# Mutating a minibinder against a Hyphomicrobiales cytochrome c

An arginine at the end of a helix marks this site on cytochrome c from Hyphomicrobiales, beside a patch of leucine, methionine and proline bordered by lysines and polar residues. The binder was a helical protein of 71 residues. All structures and binding outcomes here were predicted computationally, and none was measured in an experiment.

Target sequence: MKRTVFVASLLALGVTAAIAQSDVVEQRQDLMKQMGAQTRPIGGMLRGQEPFDLAKVQAGLKVFADNSQKAATLFPENTKGVGDTEALPSIWENKPKFDTAMSKFNQDAKTALASIKDEASFKAEMPKVMQNCGACHNDFRKKS

Starting binder: SEKKKKLIEALRELTQFPKFSYLRELFFDDDDNVSEDTAKIILSLMEEHVKEHGDSDEVRKVIDAAKEYLN

Backbone model:
């Protein structure tokens, strides 16, 4: 009875630690997926295939701002190489550069959220926000 | 048009680079076409890229093709 309780407690601690690391990787992947999901409606409005909708634009920018801020905290050293991830080791090899890129994306999203008020400002400013995806992916994401 | 085809081909070459792949997601329709309005946005983005990061063959090719298409 007492020995089985201690063994179960040790196993639970080990499983909990492994789940916590995998959970961090899944959280950052989900945040990235949510941001990626904004690309299709944004592209449709930029191409004139969907009517401009300021509320959708603002919702997408809020996802970019919120999720970039949260994701920036989800790359601790102990998740390097954990799980099925597209993240390159370069994130951790040059963490200050990665943190700067995430901060720039967050700031550009917040600035655009404040400045985009109509279709003209959307067409002028939103692609500059989206440029951050390419800049970050160039250095920090596996090439397909 | 021939000018539009030239622009599309230049963009296909540019978007092979990971940092420019977002342009394909944003600006190509399901038929791999770009509109005149889209070409204006792309031109502005590429000219700003040159100011910040310098010129390159692939970016210059898109700028030149976009200018020819729009004029």
């Amino acid at each position: 009875m007492k020995r089985t309780v201690f063994v179960a407690s040790l196993l639970a601690l080990g499983v909990t630690a492994a789940i916590a690391q995998s959970d961090v990787v899944e959280q950052r992947q989900d945040l990235m997926k949510q941001m990626g999901a904004q690309t299709r409606p944004i592209g449709g409005m930029l191409r004139g295939q969907e009517p401009f909708d300021l509320a959708k634009v603002q919702a997408g920018l809020k996802v970019f701002a919120d999720n970039s801020q949260k994701a920036a905290t989800l790359f601790p050293e102990n998740t390097k190489g954990v799980g099925d991830t597209e993240a390159l080791p370069s994130i951790w090899e040059n963490k200050p550069k990665f943190d700067t890129a995430m901060s720039k994306f967050n700031q550009d999203a917040k600035t655009a959220l404040a400045s985009i008020k109509d279709e003209a400002s959307f067409k002028a400013e939103m692609p500059k926000v989206m440029q951050n995806c390419g800049a970050c992916h160039n250095d920090f994401r596996k090439k397909s | 048009s021939e000018k539009k085809k030239k622009l599309i081909e230049a963009l296909r070459e540019l978007t092979q680079f990971p940092k420019f792949s977002y342009l394909r997601e944003l600006f190509f329709d399901d038929d791999d076409n770009v509109s005149e309005d889209t070409a204006k946005i792309i031109l502005s983005l590429m000219e700003e890229h040159v100011k910040e990061h310098g010129d390159s063959d692939e970016v210059r090719k898109v700028i030149d093709a976009a200018k020819e298409y729009l004029n």

Each variant was built on and compared with the baseline, the best design up to that point. Mutations always refer to the binder.

## 1. Tyr22Leu

Tyr22Leu left computed binding about level, and the baseline stood. In the binder's second helix, tyrosine had rested against target Met130 and Gln131. Leucine kept Met130 and exchanged Gln131 for Cys133 and Gly134, suggesting that a nonpolar side chain could serve here without an aromatic ring.

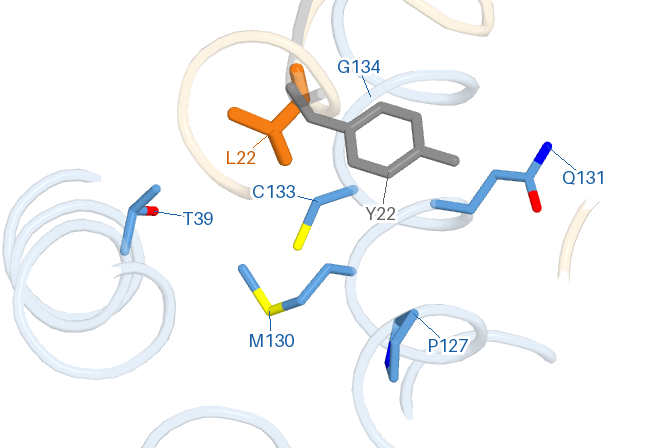
Tyr22Leu near Met130, Gln131, Cys133 and Gly134, with the old side chain gray, the new one orange and target residues blue. In every panel, a dashed line is a polar contact in that particular model; the text counts only contacts that most of the models share.

## 2. Lys19Ser+Leu26Val

With Lys19Ser+Leu26Val, computed binding went down, and no reliable placement emerged. Both mutations shortened second-helix side chains. Lys19 had reached target Gly134 and Asn138, while Leu26 lay against Leu46 and Met130 and made a backbone hydrogen bond to Arg47. Lost reach at either position could have been responsible.

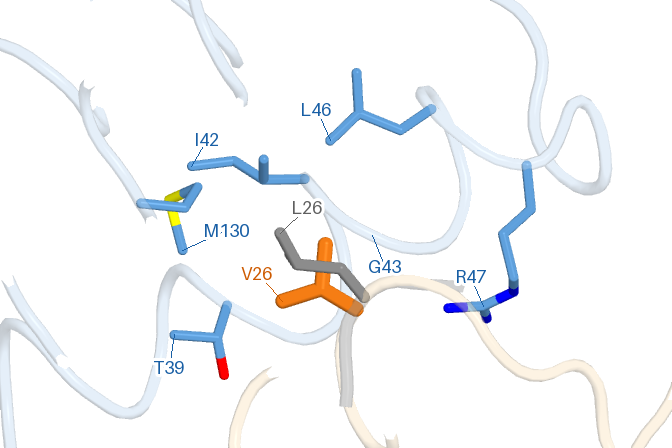
Leu26Val with target Leu46, Arg47 and Met130.

## 3. Tyr22Gln

Tyr22Gln sent computed binding down and left the binder's position uncertain. Since leucine had been tolerated, the polar amide was probably a poor partner for the sulfur-containing, nonpolar side chain of target Met130.

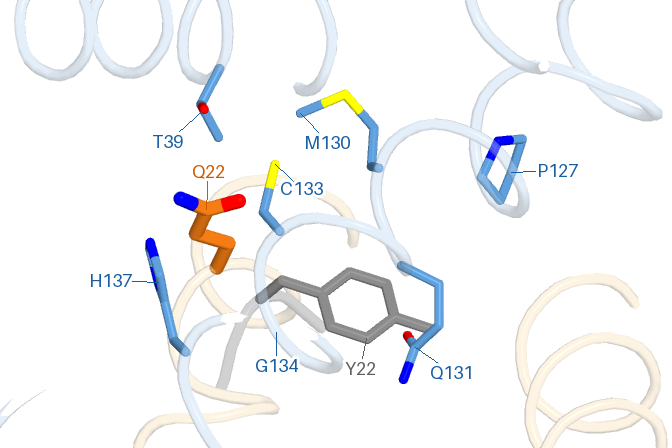
Tyr22Gln with target Met130 and Gln131.

## 4. Lys19Arg+Phe28Leu

Computed binding went up with Lys19Arg+Phe28Leu, which became the baseline. Arg19 kept target Asn138 but gave up Gly134, and Leu28, in the loop after the second helix, only grazed Arg47, as phenylalanine had. Next door, binder Asp29 gained a hydrogen bond to target Gln49. The loop may have settled more favorably, but neither mutation could be credited alone.

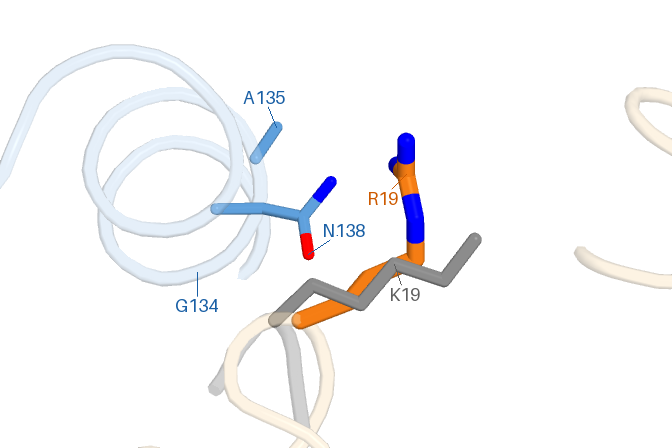
Lys19Arg with target Gly134, Ala135 and Asn138.

## 5. Leu26Ala+Leu45Met

Leu26Ala+Leu45Met drove computed binding sharply down, with no dependable complex predicted. Alanine removed most of the side chain that had covered target Leu46 and Met130. In the third helix, flexible methionine replaced a leucine touching Pro127 and Gln131. Lost hydrophobic packing at position 26 was a plausible cause, though not an isolated one.

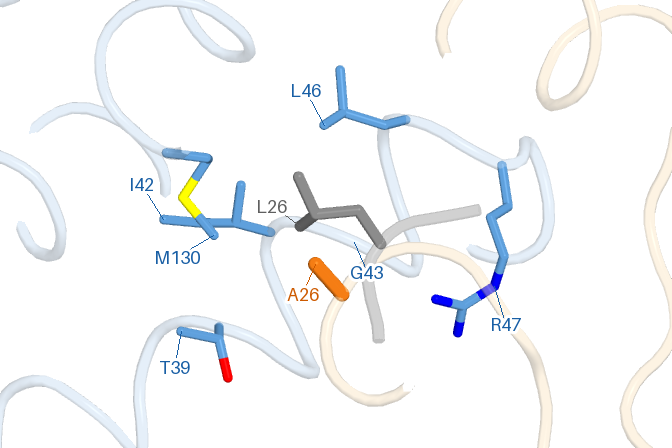
Leu26Ala with target Leu46, Arg47 and Met130.

## 6. Glu25Leu+Thr38Asp

For Glu25Leu+Thr38Asp, computed binding went far down, and the docking was unresolved. Second-helix Glu25 had touched target Thr39 and made a backbone hydrogen bond to Arg47, while third-helix Thr38 had skimmed Leu46 and Arg47. Removing one carboxylate near the arginine or adding another near the leucine might each have been costly.

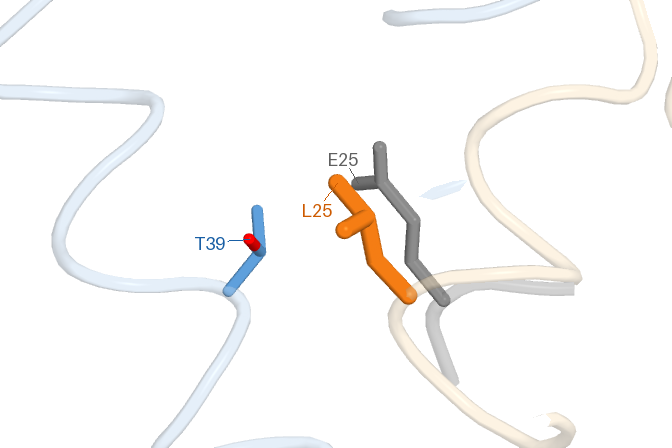
Glu25Leu with target Thr39.

## 7. Leu45His

Leu45His brought computed binding up by a large margin and was carried forward. Histidine kept target Pro127 but no longer lay against Gln131, which instead hydrogen-bonded to binder His49. Binder Glu52 formed a salt bridge with Lys128 and Leu26 reached Pro127, while Glu25 lost Thr39 and Phe27 lost Leu46. A polar ring may have suited this boundary between proline and polar residues better than leucine did.

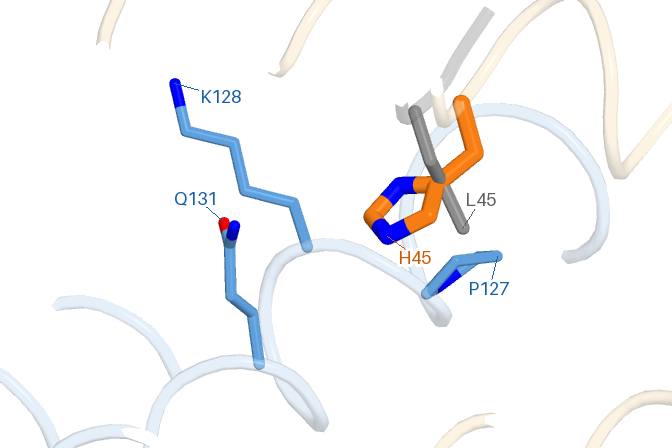
Leu45His with target Pro127, Lys128 and Gln131.

## 8. Tyr22Phe+Glu48Asp

Under Tyr22Phe+Glu48Asp, computed binding went steeply down. Phe22 kept target Met130 and traded Gln131 for Thr39, Cys133 and Gly134. In the third helix, the shorter Asp48 lost glutamate's salt bridge to Lys128. Leucine had shown the tyrosine hydroxyl to be dispensable, so the broken bridge was the likelier cause, although the two mutations were not separated.

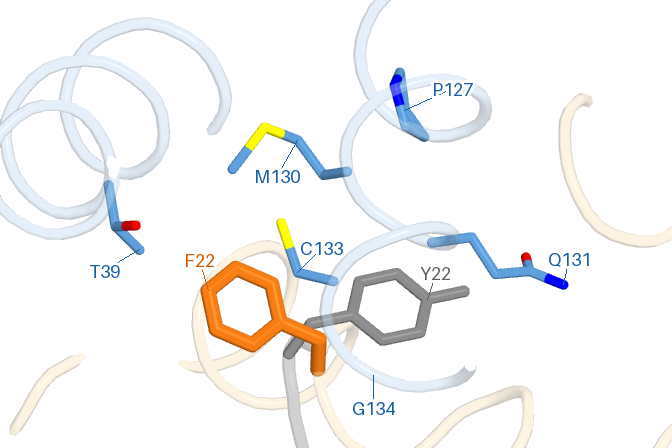
Tyr22Phe with target Thr39, Met130, Gln131, Cys133 and Gly134.

## 9. Asp37Thr+Thr38Gly

Asp37Thr+Thr38Gly moved computed binding up, giving a new baseline. Early in the third helix, Asp37 had made no lasting target contact, whereas threonine met Arg47 and Gly48. Position 38 remained peripheral. Binder Ser35 gained a hydrogen bond to the Arg47 backbone, Pro18 reached Asn138 and Phe27 regained Leu46, although Leu26 and Phe27 left Pro127 and the Glu52 salt bridge disappeared. Together, the mutations may have allowed a closer fit around the arginine.

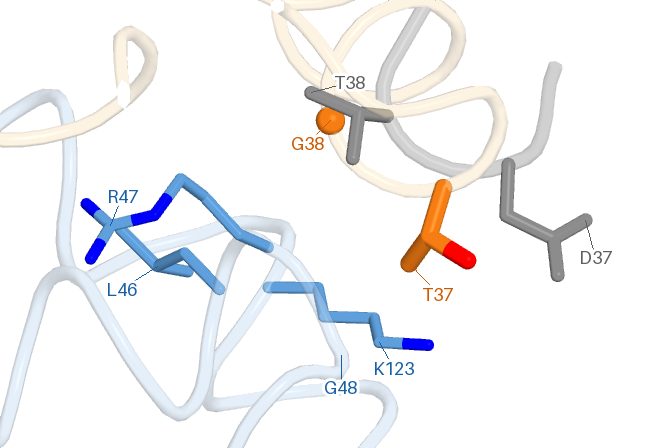
Asp37Thr+Thr38Gly with target Leu46, Arg47 and Gly48.

## 10. Ile41Trp

Computed binding went down heavily with Ile41Trp. Third-helix Ile41 had fitted against target Leu46 and Lys123, while tryptophan touched Leu46 and Pro127. The binder shifted, losing the links from Ser35 to Arg47, Phe27 to Leu46 and Pro18 to Asn138. Despite fresh contacts for Tyr22 and Leu26, the ring appeared too bulky for this spot.

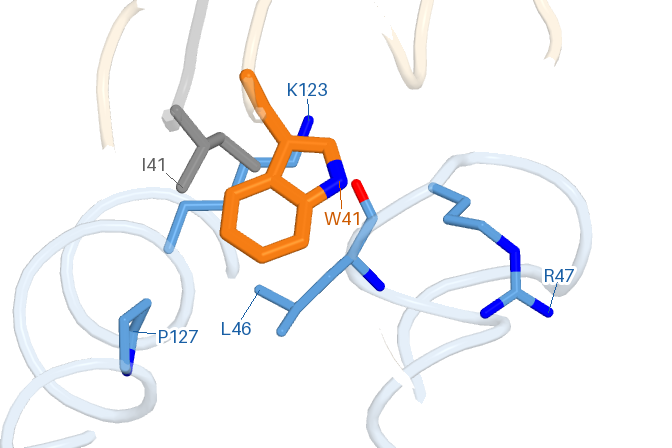
Ile41Trp with target Leu46, Lys123 and Pro127.

## 11. Glu25Ala+Ile41Phe

Glu25Ala+Ile41Phe took computed binding a long way down. Ala25 preserved the backbone hydrogen bond to target Arg47 and touched Thr39. Phe41 kept Leu46 but lost Lys123, and binder Leu26 and Phe27 both came off Leu46. This resembled the crowding inferred for tryptophan, though losing the glutamate could also have contributed.

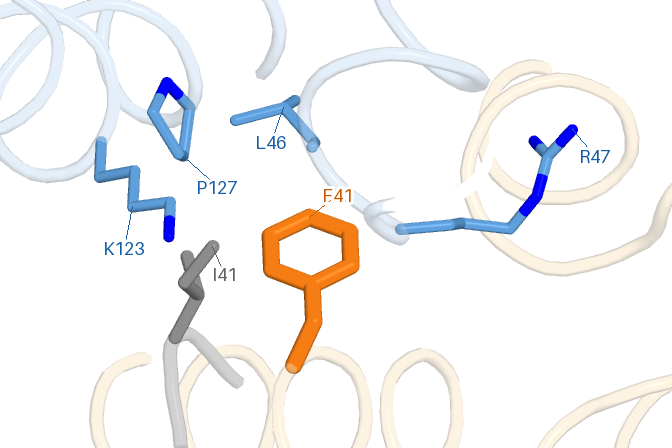
Ile41Phe with target Leu46 and Lys123.

## 12. Pro18Gln

After Pro18Gln, computed binding was essentially unchanged, and proline was retained. Glutamine preserved this second-helix position's contacts with target Asn138 and Lys143 and added hydrogen bonds to the backbones of His137 and Arg141. Such bonds at an interface edge may merely replace bonds to water.

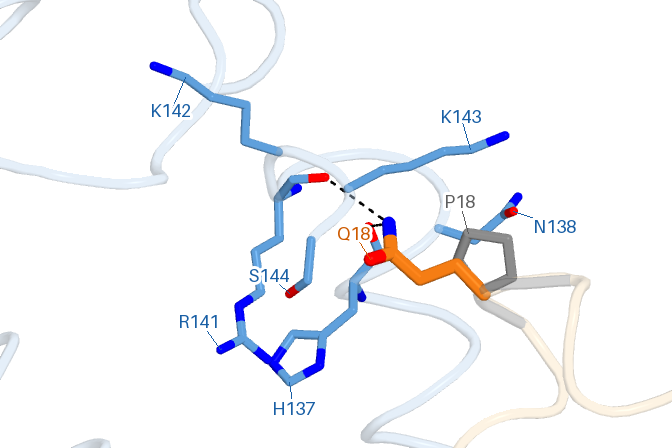
Pro18Gln with target His137, Asn138, Arg141 and Lys143.

## 13. Glu25Ile+Leu28Asn

With Glu25Ile+Leu28Asn, computed binding went markedly down. Ile25 kept its backbone bond to target Arg47 and reached Leu46 and Met130, but binder Leu26 lost Met130 and its own Arg47 bond, and Phe27 lost Leu46. Asn28 only brushed Arg47 and Gln49. Isoleucine may have displaced its neighbors, or asparagine may have unsettled the loop.

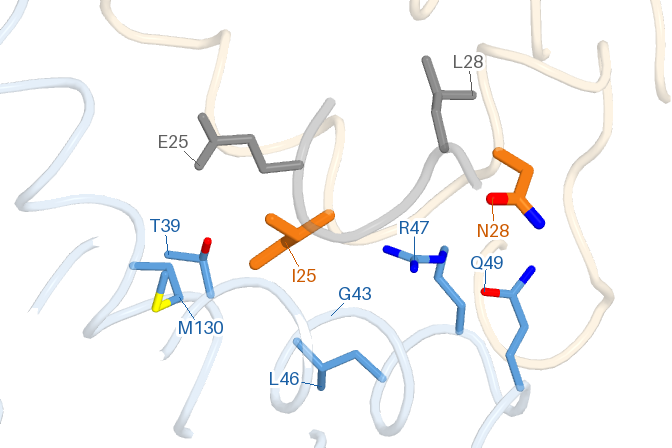
Glu25Ile+Leu28Asn with target Leu46, Arg47, Gln49 and Met130.

## 14. Leu28Glu

Leu28Glu pushed computed binding far down. Both side chains had only marginal contact with target Arg47, so the interface did not explain the result. A nonpolar residue here, whether phenylalanine or leucine, may have supported the binder's own loop.

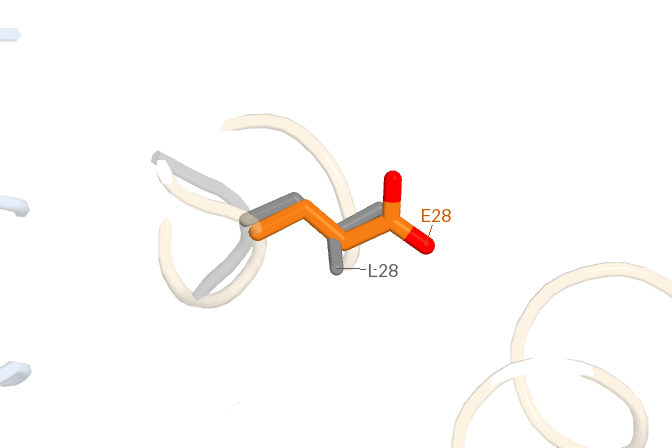
Leu28Glu, with no target residue near enough to be drawn.

## 15. Ile41Asp

Computed binding went sharply down for Ile41Asp. Aspartate formed a salt bridge with target Lys123 but abandoned Leu46, and binder Thr37 came away from Arg47. The charge pair apparently could not repay the loss of hydrophobic cover over the leucine.

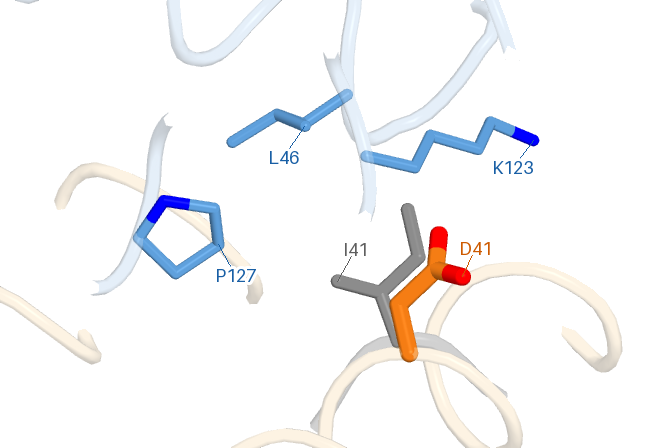
Ile41Asp with target Leu46 and Lys123.

## 16. Arg19Phe+Leu26Met

Arg19Phe+Leu26Met brought computed binding down. Phe19 added target Gln131 and Ala135 to Asn138, and Met26 kept leucine's partners while extending to Thr39, Ile42 and Gly43. The broader contacts did not account for the decline. An aromatic ring on a polar edge, or the cost of ordering methionine, might have offset them.

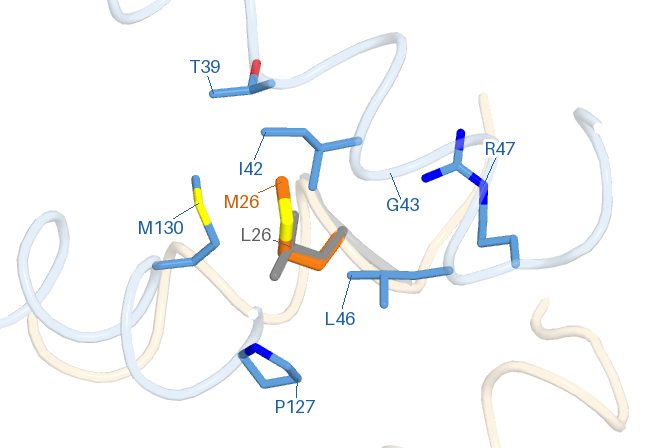
Leu26Met with target Thr39, Ile42, Gly43, Leu46, Arg47 and Met130.

## 17. Asp29His

On introducing Asp29His, computed binding went steeply down. The loop aspartate had lain against target Arg47 and hydrogen-bonded to Gln49. Histidine gave up both for a hydrogen bond to Arg40, and it removed a negative charge that probably complemented these arginines.

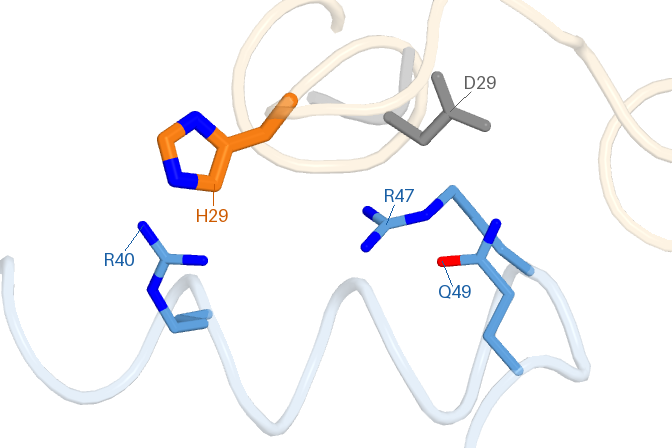
Asp29His with target Arg40, Arg47 and Gln49.

## 18. Asp29Ser

Asp29Ser moved computed binding down. Serine made only glancing contact with target Arg47 and Gln49, and the hydrogen bond was lost. As neither a larger nor a smaller polar residue matched aspartate, its charge and reach probably both mattered.

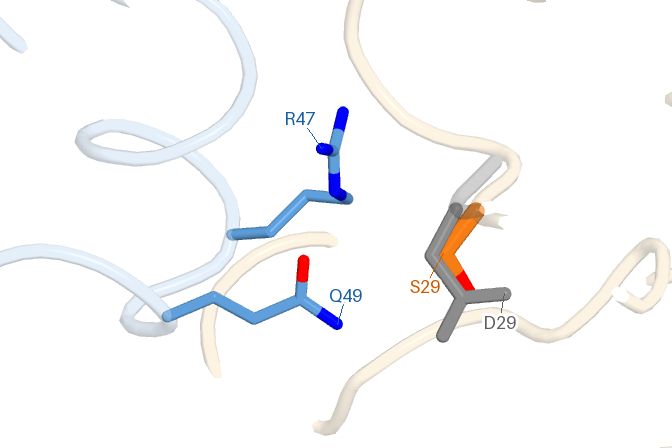
Asp29Ser with target Arg47 and Gln49.

## The resulting design and the target's preferences

The best design was variant 9, carrying Lys19Arg+Phe28Leu+Asp37Thr+Thr38Gly+Leu45His. Its computed binding was far above that of the starting binder, and its interface was predicted with confidence.

Final binder: SEKKKKLIEALRELTQFPRFSYLRELFLDDDDNVSETGAKIILSHMEEHVKEHGDSDEVRKVIDAAKEYLN

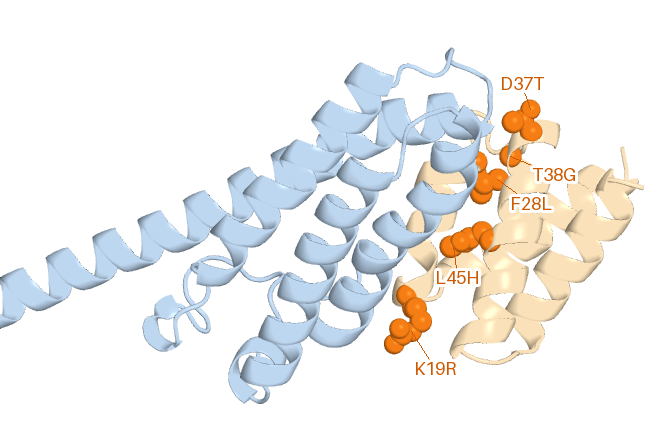
The final complex, with the target pale blue, the binder pale orange and side chains that differ from the start as orange spheres.

The predictions favored a nonpolar center, with binder Leu26, Phe27 and Ile41 covering target Leu46, and Leu26 plus tyrosine or leucine at position 22 meeting Met130. Around target Arg47, they favored backbone hydrogen bonds from Glu25 and Leu26, Ser35 bonded to the arginine's backbone, the Thr37 and Gly38 pair, and Asp29 reaching Gln49. Binder Asp30 paired with Arg40 nearby. Across the site, the preferred arrangement placed His45 against target Pro127 and Lys128, Glu48 in a salt bridge with Lys128, and His49 bonded to Gln131. At the Asn138 edge, Arg19 was retained and position 18 accepted proline or glutamine.

The predictions argued against tryptophan or aspartate at position 41, glutamine at 22, glutamate at 28, and histidine or serine at 29. Replacing Glu25 or Leu26, or shortening Glu48, was also disfavored, though only in paired mutations. Added contacts were a poor guide to computed binding, especially when they came at the expense of those around Leu46 and Arg47.